# An antibody Fv against a cupin domain

The starting design is an antibody Fv that sits mostly on surface loops of its target, a cupin type-2 domain-containing protein from Pseudomonadota.

Target sequence: MTQTTTSHAEGAHFERGLRAFFEYRDLGIAKATEGAFGAHVIRGIPGEHATGQWHTHDLPFQMFFVLKGWVRFEYEDIGEKTFKAGDCCYQPRLVKHREIEHSDDVEILEITGPAEFETKVVPAPASAAAAE

Starting design: VH: EVQLVQSGAEVKKPGSSVKVSCKASGYTFSSYRYSWVRQAPGQGLEWMGVIKLIKNKTNYAQKFQGRVTITADESTSTAYMELSSLRSEDTAVYYCARIDILSPHVLDYWGQGTLVTVSS VL: NFMLTQPHSVSESPGKTVTISCTRSSGSIDDNNVQWYQQRPGSAPTTVIYEDVYRPSGVPDRFSGSIDSSSNSASLTISGLKTEDEADYYCQSYDSSLNEYVFGGGTKLTVL

This is the structural model for those sequences.
């Protein structure tokens, strides 16, 4: 059993990766749970935006909760949805989705089970292609 | 600034071992996974293995299984790769690389490389 | 398991466009994301395309990645070629059956 683990927002460190439009604050959950669960705060970088490509995640559990600002996604099954602070979404395994846009100040808590998962770029779903 | 700084070049005799270090700075070392990739002179890139610090687990390319050991020291933010039973064919530049936190299997930052020369 | 096959070399004039192919030998190119790395002489590789199509921060938009499912291949396209683009280019993917990273053999780009 691992110990009780905390992460405090005051003085938190956000890290850059490959994605130009996001920074990531690790919450220590993946290490504390030995990979059973992952959690990050994802923050938008002002003036940077996602390119709108469709993805899937091979992930049994994924949710996000908007902490600040807003984000707009398109899902193959429910279409375009805007999520603002206080809103959440459960993303089913392998559901096709894409980010359309986000506010400059967006912050999102993302929780996954397990912590490690695969993301795959995919063609737009038939429902989105027909609507075009 | 994300940096991966590797130990200096080494000259080794056949049958010996080499241990290359890769010191990370500018980010939280223990949140990431680290791959080792080598490149023989005039040749392509060859993946050797990965360490996943969250589970302290390793996975090695089948070609190197039994000869490679990848470790990490969280207190010094340093990853290591040790290759044993060296042969002349192991002469190569050895790179460490960090795997992106959200894009599995994507190497986002690379060390400068360490030349290991194996000669009689 | 699978191999990724690239042409050994390509060349093209400054200002022109070049495409470097990366063909997967078995299974589908769509099964796993494809990355592209640039390696200038004497330097470590750097990422120019990740997850098939995306550019890291600082990579010029004249670099683009694409997937062709019908030919089971990925491509790196460099438009408006500059002499600084002269480098070796490697594609890379993941073999889920072996849990190994697979690199293509590399392509030397010469800008004439």
């Amino acid at each position: 059993m691992t110990q009780t683990t905390t992460s405090h927002a005051e003085g938190a460190h956000f890290e850059r990766g490959l994605r130009a439009f996001f920074e990531y604050r690790d919450l220590g959950i993946a290490k504390a749970t030995e990979g059973a669960f992952g959690a990050h705060v994802i923050r938008g970088i002002p003036g940077e935006h996602a390119t709108g490509q469709w993805h899937t995640h091979d992930l049994p559990f994924q949710m996000f909760f908007v902490l600040k600002g807003w984000v707009r996604f398109e899902y193959e099954d429910i279409g375009e949805k805007t999520f603002k602070a206080g809103d959440c979404c459960y993303q089913p395994r392998l559901v096709k989705h894409r980010e359309i846009e986000h506010s400059d100040d967006v912050e999102i808590l993302e929780i996954t089970g397990p912590a490690e998962f695969e993301t795959k770029v995919v063609p737009a779903p038939a429902s989105a292609a027909a609507a075009e | 600034e994300v940096q991966l700084v590797q130990s200096g070049a080494e000259v080794k005799k056949p049958g010996s071992s080499v241990k290359v270090s890769c010191k990370a700075s500018g980010y939280t070392f223990s949140s990431y996974r680290y791959s080792w990739v080598r490149q023989a002179p005039g040749q392509g890139l060859e993946w050797m293995g990965v360490i996943k610090l969250i589970k302290n687990k390793t996975n090695y390319a089948q070609k190197f299984q039994g000869r490679v050991t990848i470790t990490a020291d969280e207190s010094t933010s340093t990853a290591y790769m040790e290759l044993s039973s060296l042969r002349s064919e192991d002469t190569a530049v050895y790179y460490c690389a960090r795997i992106d936190i959200l894009s599995p299997h994507v190497l986002d930052y690379w060390g400068q490389g360490t030349l290991v020369t194996v000669s009689s | 398991n699978f191999m990724l096959t690239q042409p050994h070399s390509v060349s093209e004039s400054p200002g022109k466009t070049v495409t470097i192919s990366c063909t997967r030998s078995s299974g589908s190119i769509d099964d796993n994301n494809v990355q592209w790395y640039q390696q200038r002489p004497g330097s470590a590789p750097t990422t120019v395309i990740y997850e098939d199509v995306y550019r890291p921060s600082g990579v010029p938009d004249r670099f683009s990645g694409s997937i062709d499912s019908s030919s089971n291949s990925a491509s790196l396209t460099i438009s408006g070629l500059k002499t600084e683009d002269e480098a070796d280019y490697y594609c890379q993917s993941y073999d889920s059956s072996l849990n190994e990273y697979v690199f293509g053999g590399g392509t030397k780009l010469t800008v004439l």

Residues are numbered sequentially along each chain. Heavy-chain CDR-H1 meets target Glu15, Asp26 and Glu116, CDR-H2 lies against the helix at Ala30 and Lys31, and CDR-H3 reaches the strand residues Tyr24 and His40. Both chains surround target Leu18 and Arg19, while the light chain also follows the target loop from Glu118 to Val121.

Every structure and effect on binding described here is computed by a predictive model, and none is measured.

## CDR-H3 and CDR-L2

The first candidate carries heavy-chain P104I, replacing a proline that only grazes target Phe117, Glu118 and Thr119. The mutation is predicted to be beneficial and enters the running best. Ile104 rests against target Glu116 and Phe117. The gain probably comes from closer packing on this loop, which need not be unique to isoleucine.

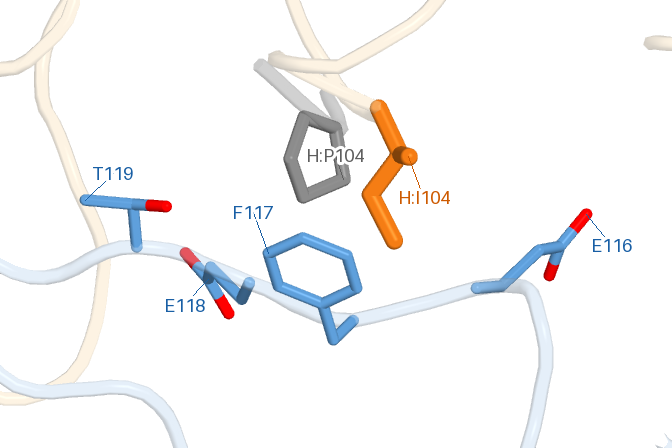
Heavy-chain P104I beside target Glu116 to Thr119, with the old side chain gray, the new one orange and target residues blue. Throughout, dashed lines are the polar contacts of just the one model drawn; a bond that most other predictions lack is treated as absent in the text.

Light-chain P56A replaces a proline lying against target Leu18. The predicted effect is neutral, so the running best stands. Alanine hardly reaches Leu18 and heavy-chain Ile104 loses target Phe117, but light-chain Ser57 gains a backbone hydrogen bond to Leu18 that may compensate.

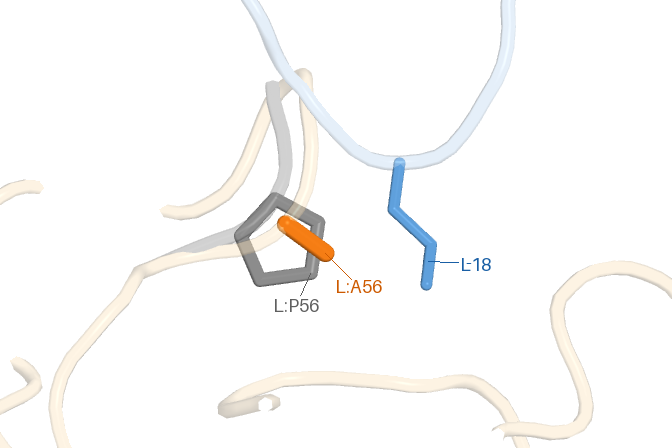
Light-chain P56A beside target Leu18.

Light-chain D52S and Y54R come together. Asp52 brushes target Lys120 and Val121, while Tyr54 touches target Thr51, Gln53, His55 and Val121 and hydrogen-bonds to His55. This candidate is predicted to bind better, and both mutations are kept. Ser52 makes no lasting contact, whereas Arg54 hydrogen-bonds to Gln53 and His55 despite the nearby positive charge of target Arg19. Arginine's several donor groups may suit this polar patch, but neighboring contacts also shift, and neither mutation can be credited alone.

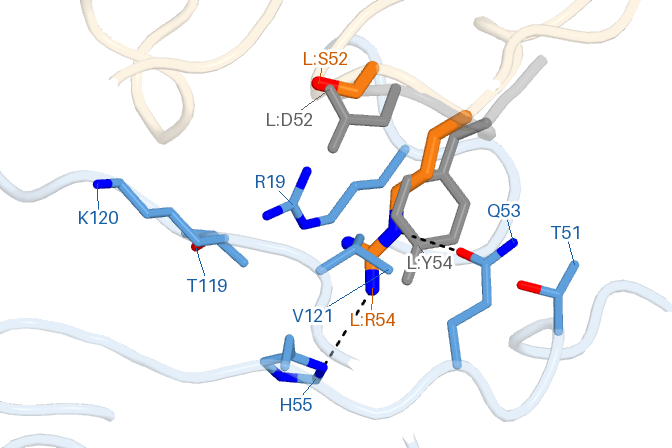
Light-chain D52S and Y54R with target Arg19, Gln53, His55, Lys120 and Val121.

## Opposite target Glu116

Heavy-chain R33N removes an arginine that forms a salt bridge with target Glu116. It is expected to enhance affinity and is carried forward. Asn33 hydrogen-bonds to the same glutamate, and the light chain gains contacts with target Lys120 and Val121, although heavy-chain Tyr27 loses its packing on target Glu15. Arginine's bulky head may fit poorly here, and a salt bridge does not always repay the cost of stripping water from two charges.

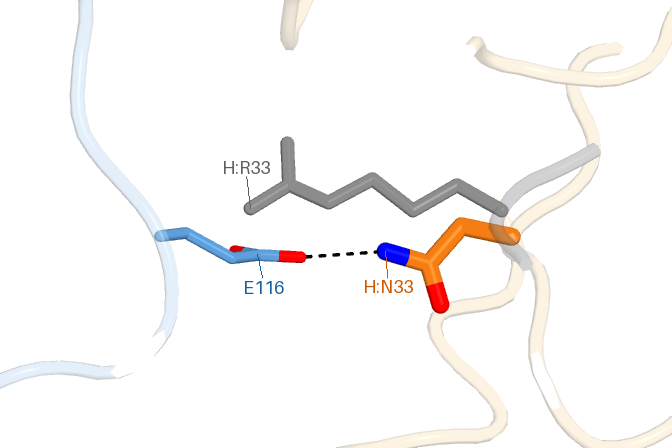
Heavy-chain R33N beside target Glu116.

Heavy-chain N33K and D108I change that asparagine, bonded to target Glu116, and an aspartate resting on target Leu18. The pair scores level with the running best and is set aside. Lys33 restores the salt bridge and Ile108 covers target Gly17 and Leu18. Elsewhere, heavy-chain Arg98 pairs with target Glu15, while a backbone bond to Glu15 and packing on target Phe117 disappear. Gains and losses may cancel, though the separate effects are unknown.

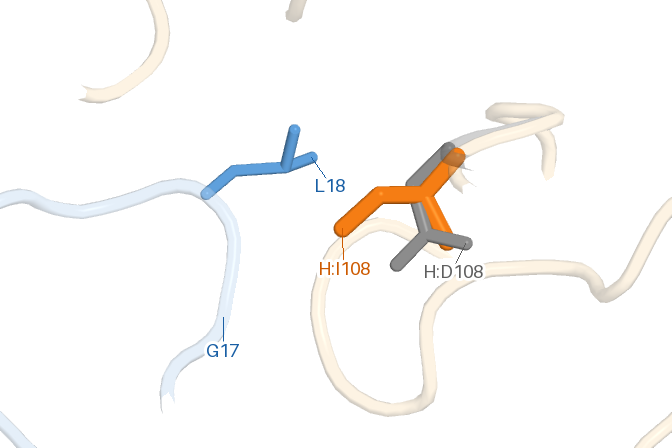
Heavy-chain D108I beside target Gly17 and Leu18.

## Along CDR-L2

Light-chain V53F enlarges a side chain that touches target Val121. It is predicted to be neutral, and valine stays. The ring finds only the same partner, so its extra hydrophobic surface probably goes unused.

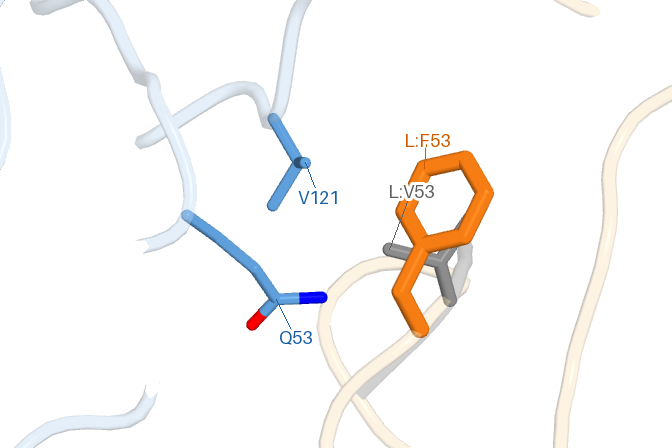
Light-chain V53F with target Gln53 and Val121.

In light-chain R54K, lysine replaces the arginine that now hydrogen-bonds to target Gln53 and leans on Val121. The candidate is predicted to bind worse and is dropped. Lys54 packs against and bonds to target His55 instead, remaining close to target Arg19, and light-chain Asp30 loses its backbone bond to target Lys120. Positive charge alone seems insufficient: arginine's longer reach and broad guanidinium group may be needed to span Gln53 and Val121.

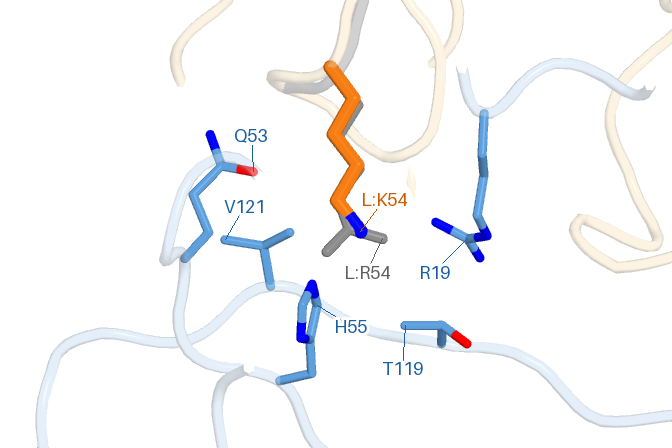
Light-chain R54K with target Arg19, Gln53, His55 and Val121.

Light-chain E51N removes a glutamate that pairs with target Arg19 and contacts Thr119. Predicted binding is essentially unchanged, and the running best holds. Asn51 loses the salt bridge and only skims Thr119, while other light-chain residues gain hydrogen bonds to target Glu118 and His55 and the heavy chain loses some to Glu15 and Leu18. The salt bridge appears either modest in value or replaceable.

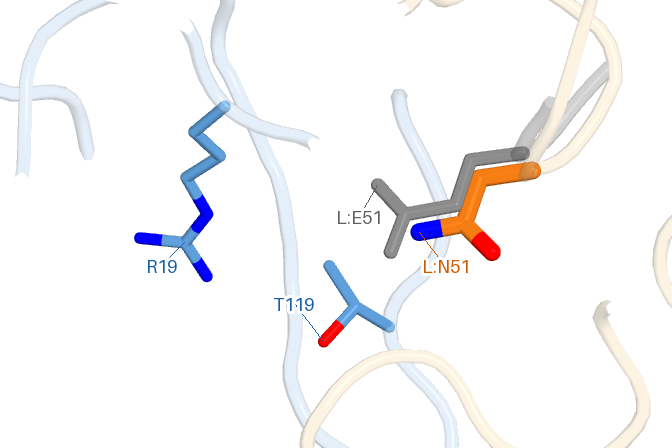
Light-chain E51N with target Arg19 and Thr119.

## The heavy-chain loops

Heavy-chain Y32H exchanges a tyrosine hydrogen-bonded to target Glu15. This candidate scores above the running best and takes its place. His32 keeps a bond to Glu15, while heavy-chain Thr28 loses its side-chain bond to that residue. The smaller ring may sit more comfortably, but the contacts do not explain the gain.

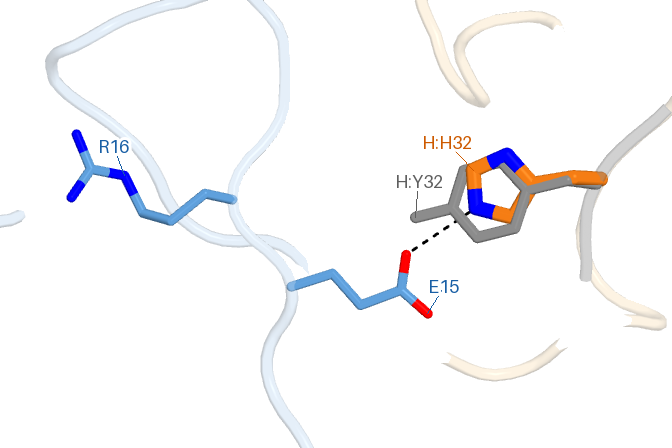
Heavy-chain Y32H with target Glu15 and Arg16.

Heavy-chain L53W and L102W replace two leucines: Leu53 bonds through its backbone to target Lys31, and Leu102 rests on target Tyr24. Together they are predicted to be deleterious, and neither is kept. Trp53 lies on target Ala30 and Lys31 without the backbone bond, and Trp102 spreads over target Tyr24, His40, Ile42 and Phe117. Despite these and other new contacts, heavy-chain Ser30 leaves target Lys31 and Ser31 leaves target Asp26. One or both large rings may be pushing CDR-H1 out of position.

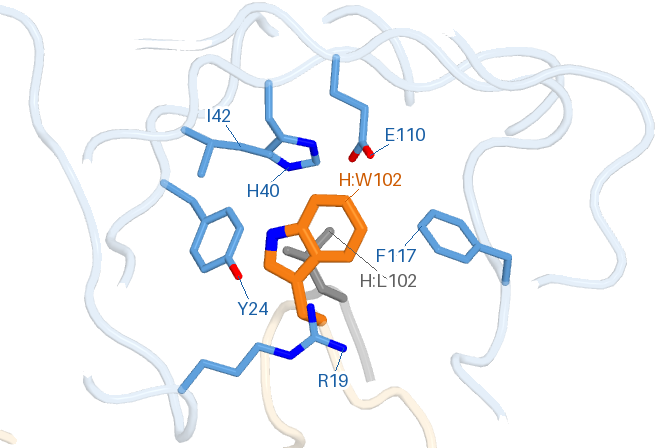
Heavy-chain L102W with target Tyr24, His40, Ile42 and Phe117.

## The target loops around Leu18 and Phe117

The next candidate combines heavy-chain I104V, at a residue lying along target Glu116 to Glu118, with light-chain S57P, at one touching target Ala20. No real change in affinity is expected, and the pair is not adopted. Val104 keeps the same partners, Pro57 adds target Leu18, and light-chain Tyr50 gains a bond to the Leu18 backbone. A smaller branched side chain seems able to cover the Phe117 loop, though the mutations could offset each other.

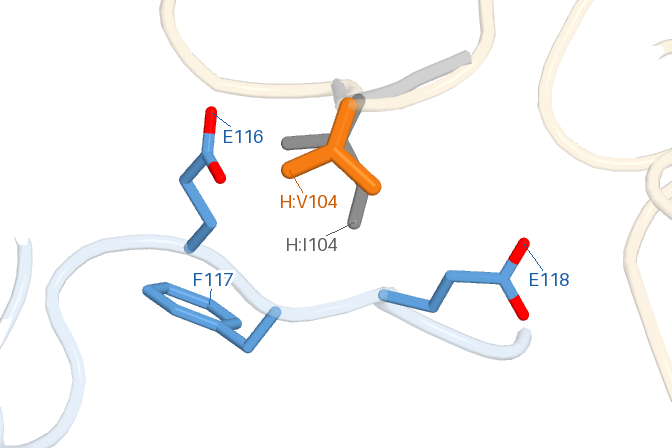
Heavy-chain I104V with target Glu116, Phe117 and Glu118.

Light-chain Y50A truncates a framework tyrosine that flanks target Leu18. The mutation is expected to reduce affinity, so tyrosine remains. Ala50 still touches Leu18, but light-chain Arg54 gives up target Gln53 and Val121 and settles against the like-charged target Arg19. The ring probably both covers Leu18 and helps position Arg54.

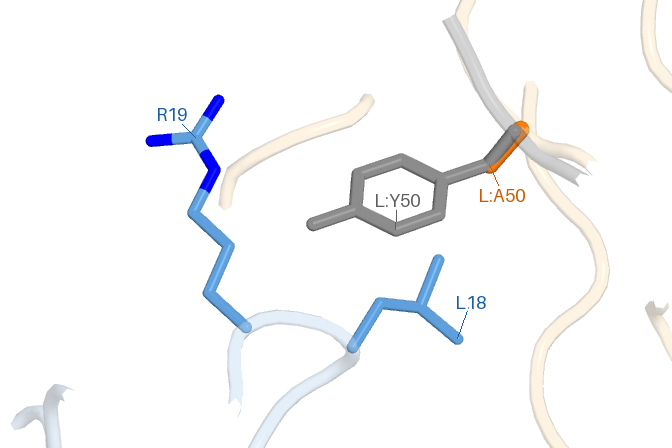
Light-chain Y50A with target Leu18 and Arg19.

Heavy-chain Y27H alters a ring resting against target Glu15. The candidate scores about even with the running best and is not retained. His27 makes the same contact, suggesting that either ring serves here.

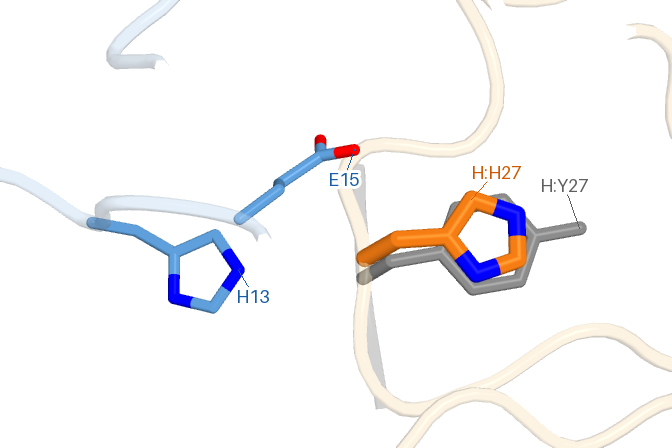
Heavy-chain Y27H with target His13 and Glu15.

Heavy-chain I104P returns proline to the position where isoleucine contacts target Glu116, Phe117 and Glu118. The reversion is predicted to be neutral, and Ile104 stays. Proline now packs against that whole stretch, although heavy-chain Asn33 loses its bond to Glu116 and heavy-chain His105 its contact with Glu118. The mutations accepted since P104I may have seated the loop so that isoleucine's early advantage fades.

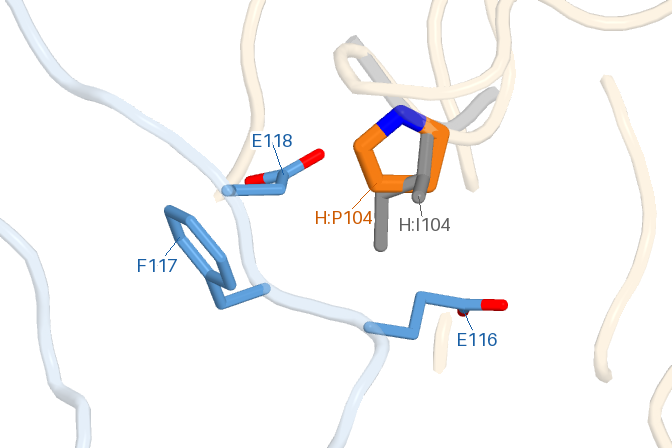
Heavy-chain I104P with target Glu116, Phe117 and Glu118.

## The whole interface

The best design overall carries heavy-chain Y32H, R33N and P104I with light-chain D52S and Y54R. It is predicted to bind far better than the starting design, and its interface is modelled with confidence.

Final design: VH: EVQLVQSGAEVKKPGSSVKVSCKASGYTFSSHNYSWVRQAPGQGLEWMGVIKLIKNKTNYAQKFQGRVTITADESTSTAYMELSSLRSEDTAVYYCARIDILSIHVLDYWGQGTLVTVSS VL: NFMLTQPHSVSESPGKTVTISCTRSSGSIDDNNVQWYQQRPGSAPTTVIYESVRRPSGVPDRFSGSIDSSSNSASLTISGLKTEDEADYYCQSYDSSLNEYVFGGGTKLTVL

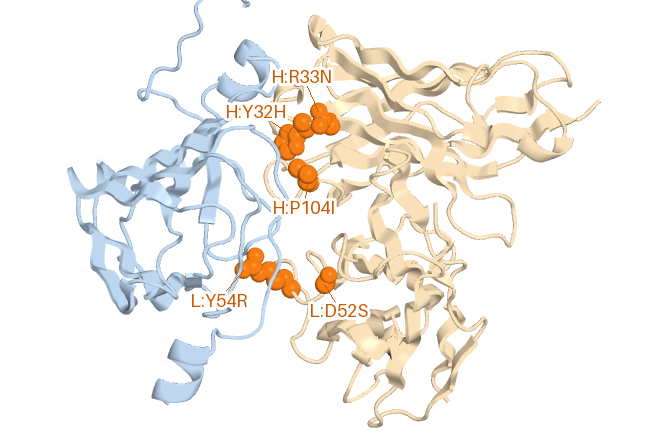
The final complex, with the target pale blue, the binder pale orange and side chains that differ from the start as orange spheres.

The predictions favor compact hydrogen-bonding side chains opposite the target's acidic residues: heavy-chain Ser31, His32 and Asn33 meet target Asp26, Glu15 and Glu116, respectively. In CDR-H3 they favor moderate nonpolar packing, with heavy-chain Ile101 and Leu102 on the target's strands and position 104 along its Phe117 loop, where isoleucine helps early but proline later does as well.

On the light chain, the favored arrangement has aromatic Tyr50 against target Leu18 and Arg54, introduced alongside Ser52, reaching target Gln53 and Val121. Light-chain positions 51, 53 and 56 and heavy-chain position 27 tolerate the substitutions tried.

The predictions argue against alanine at light-chain 50, lysine at light-chain 54, arginine at heavy-chain 33, and paired tryptophans at heavy-chain 53 and 102. Added bulk or an extra salt bridge brings no dependable predicted gain on this surface, so each side chain is best judged together with its effect on neighboring contacts.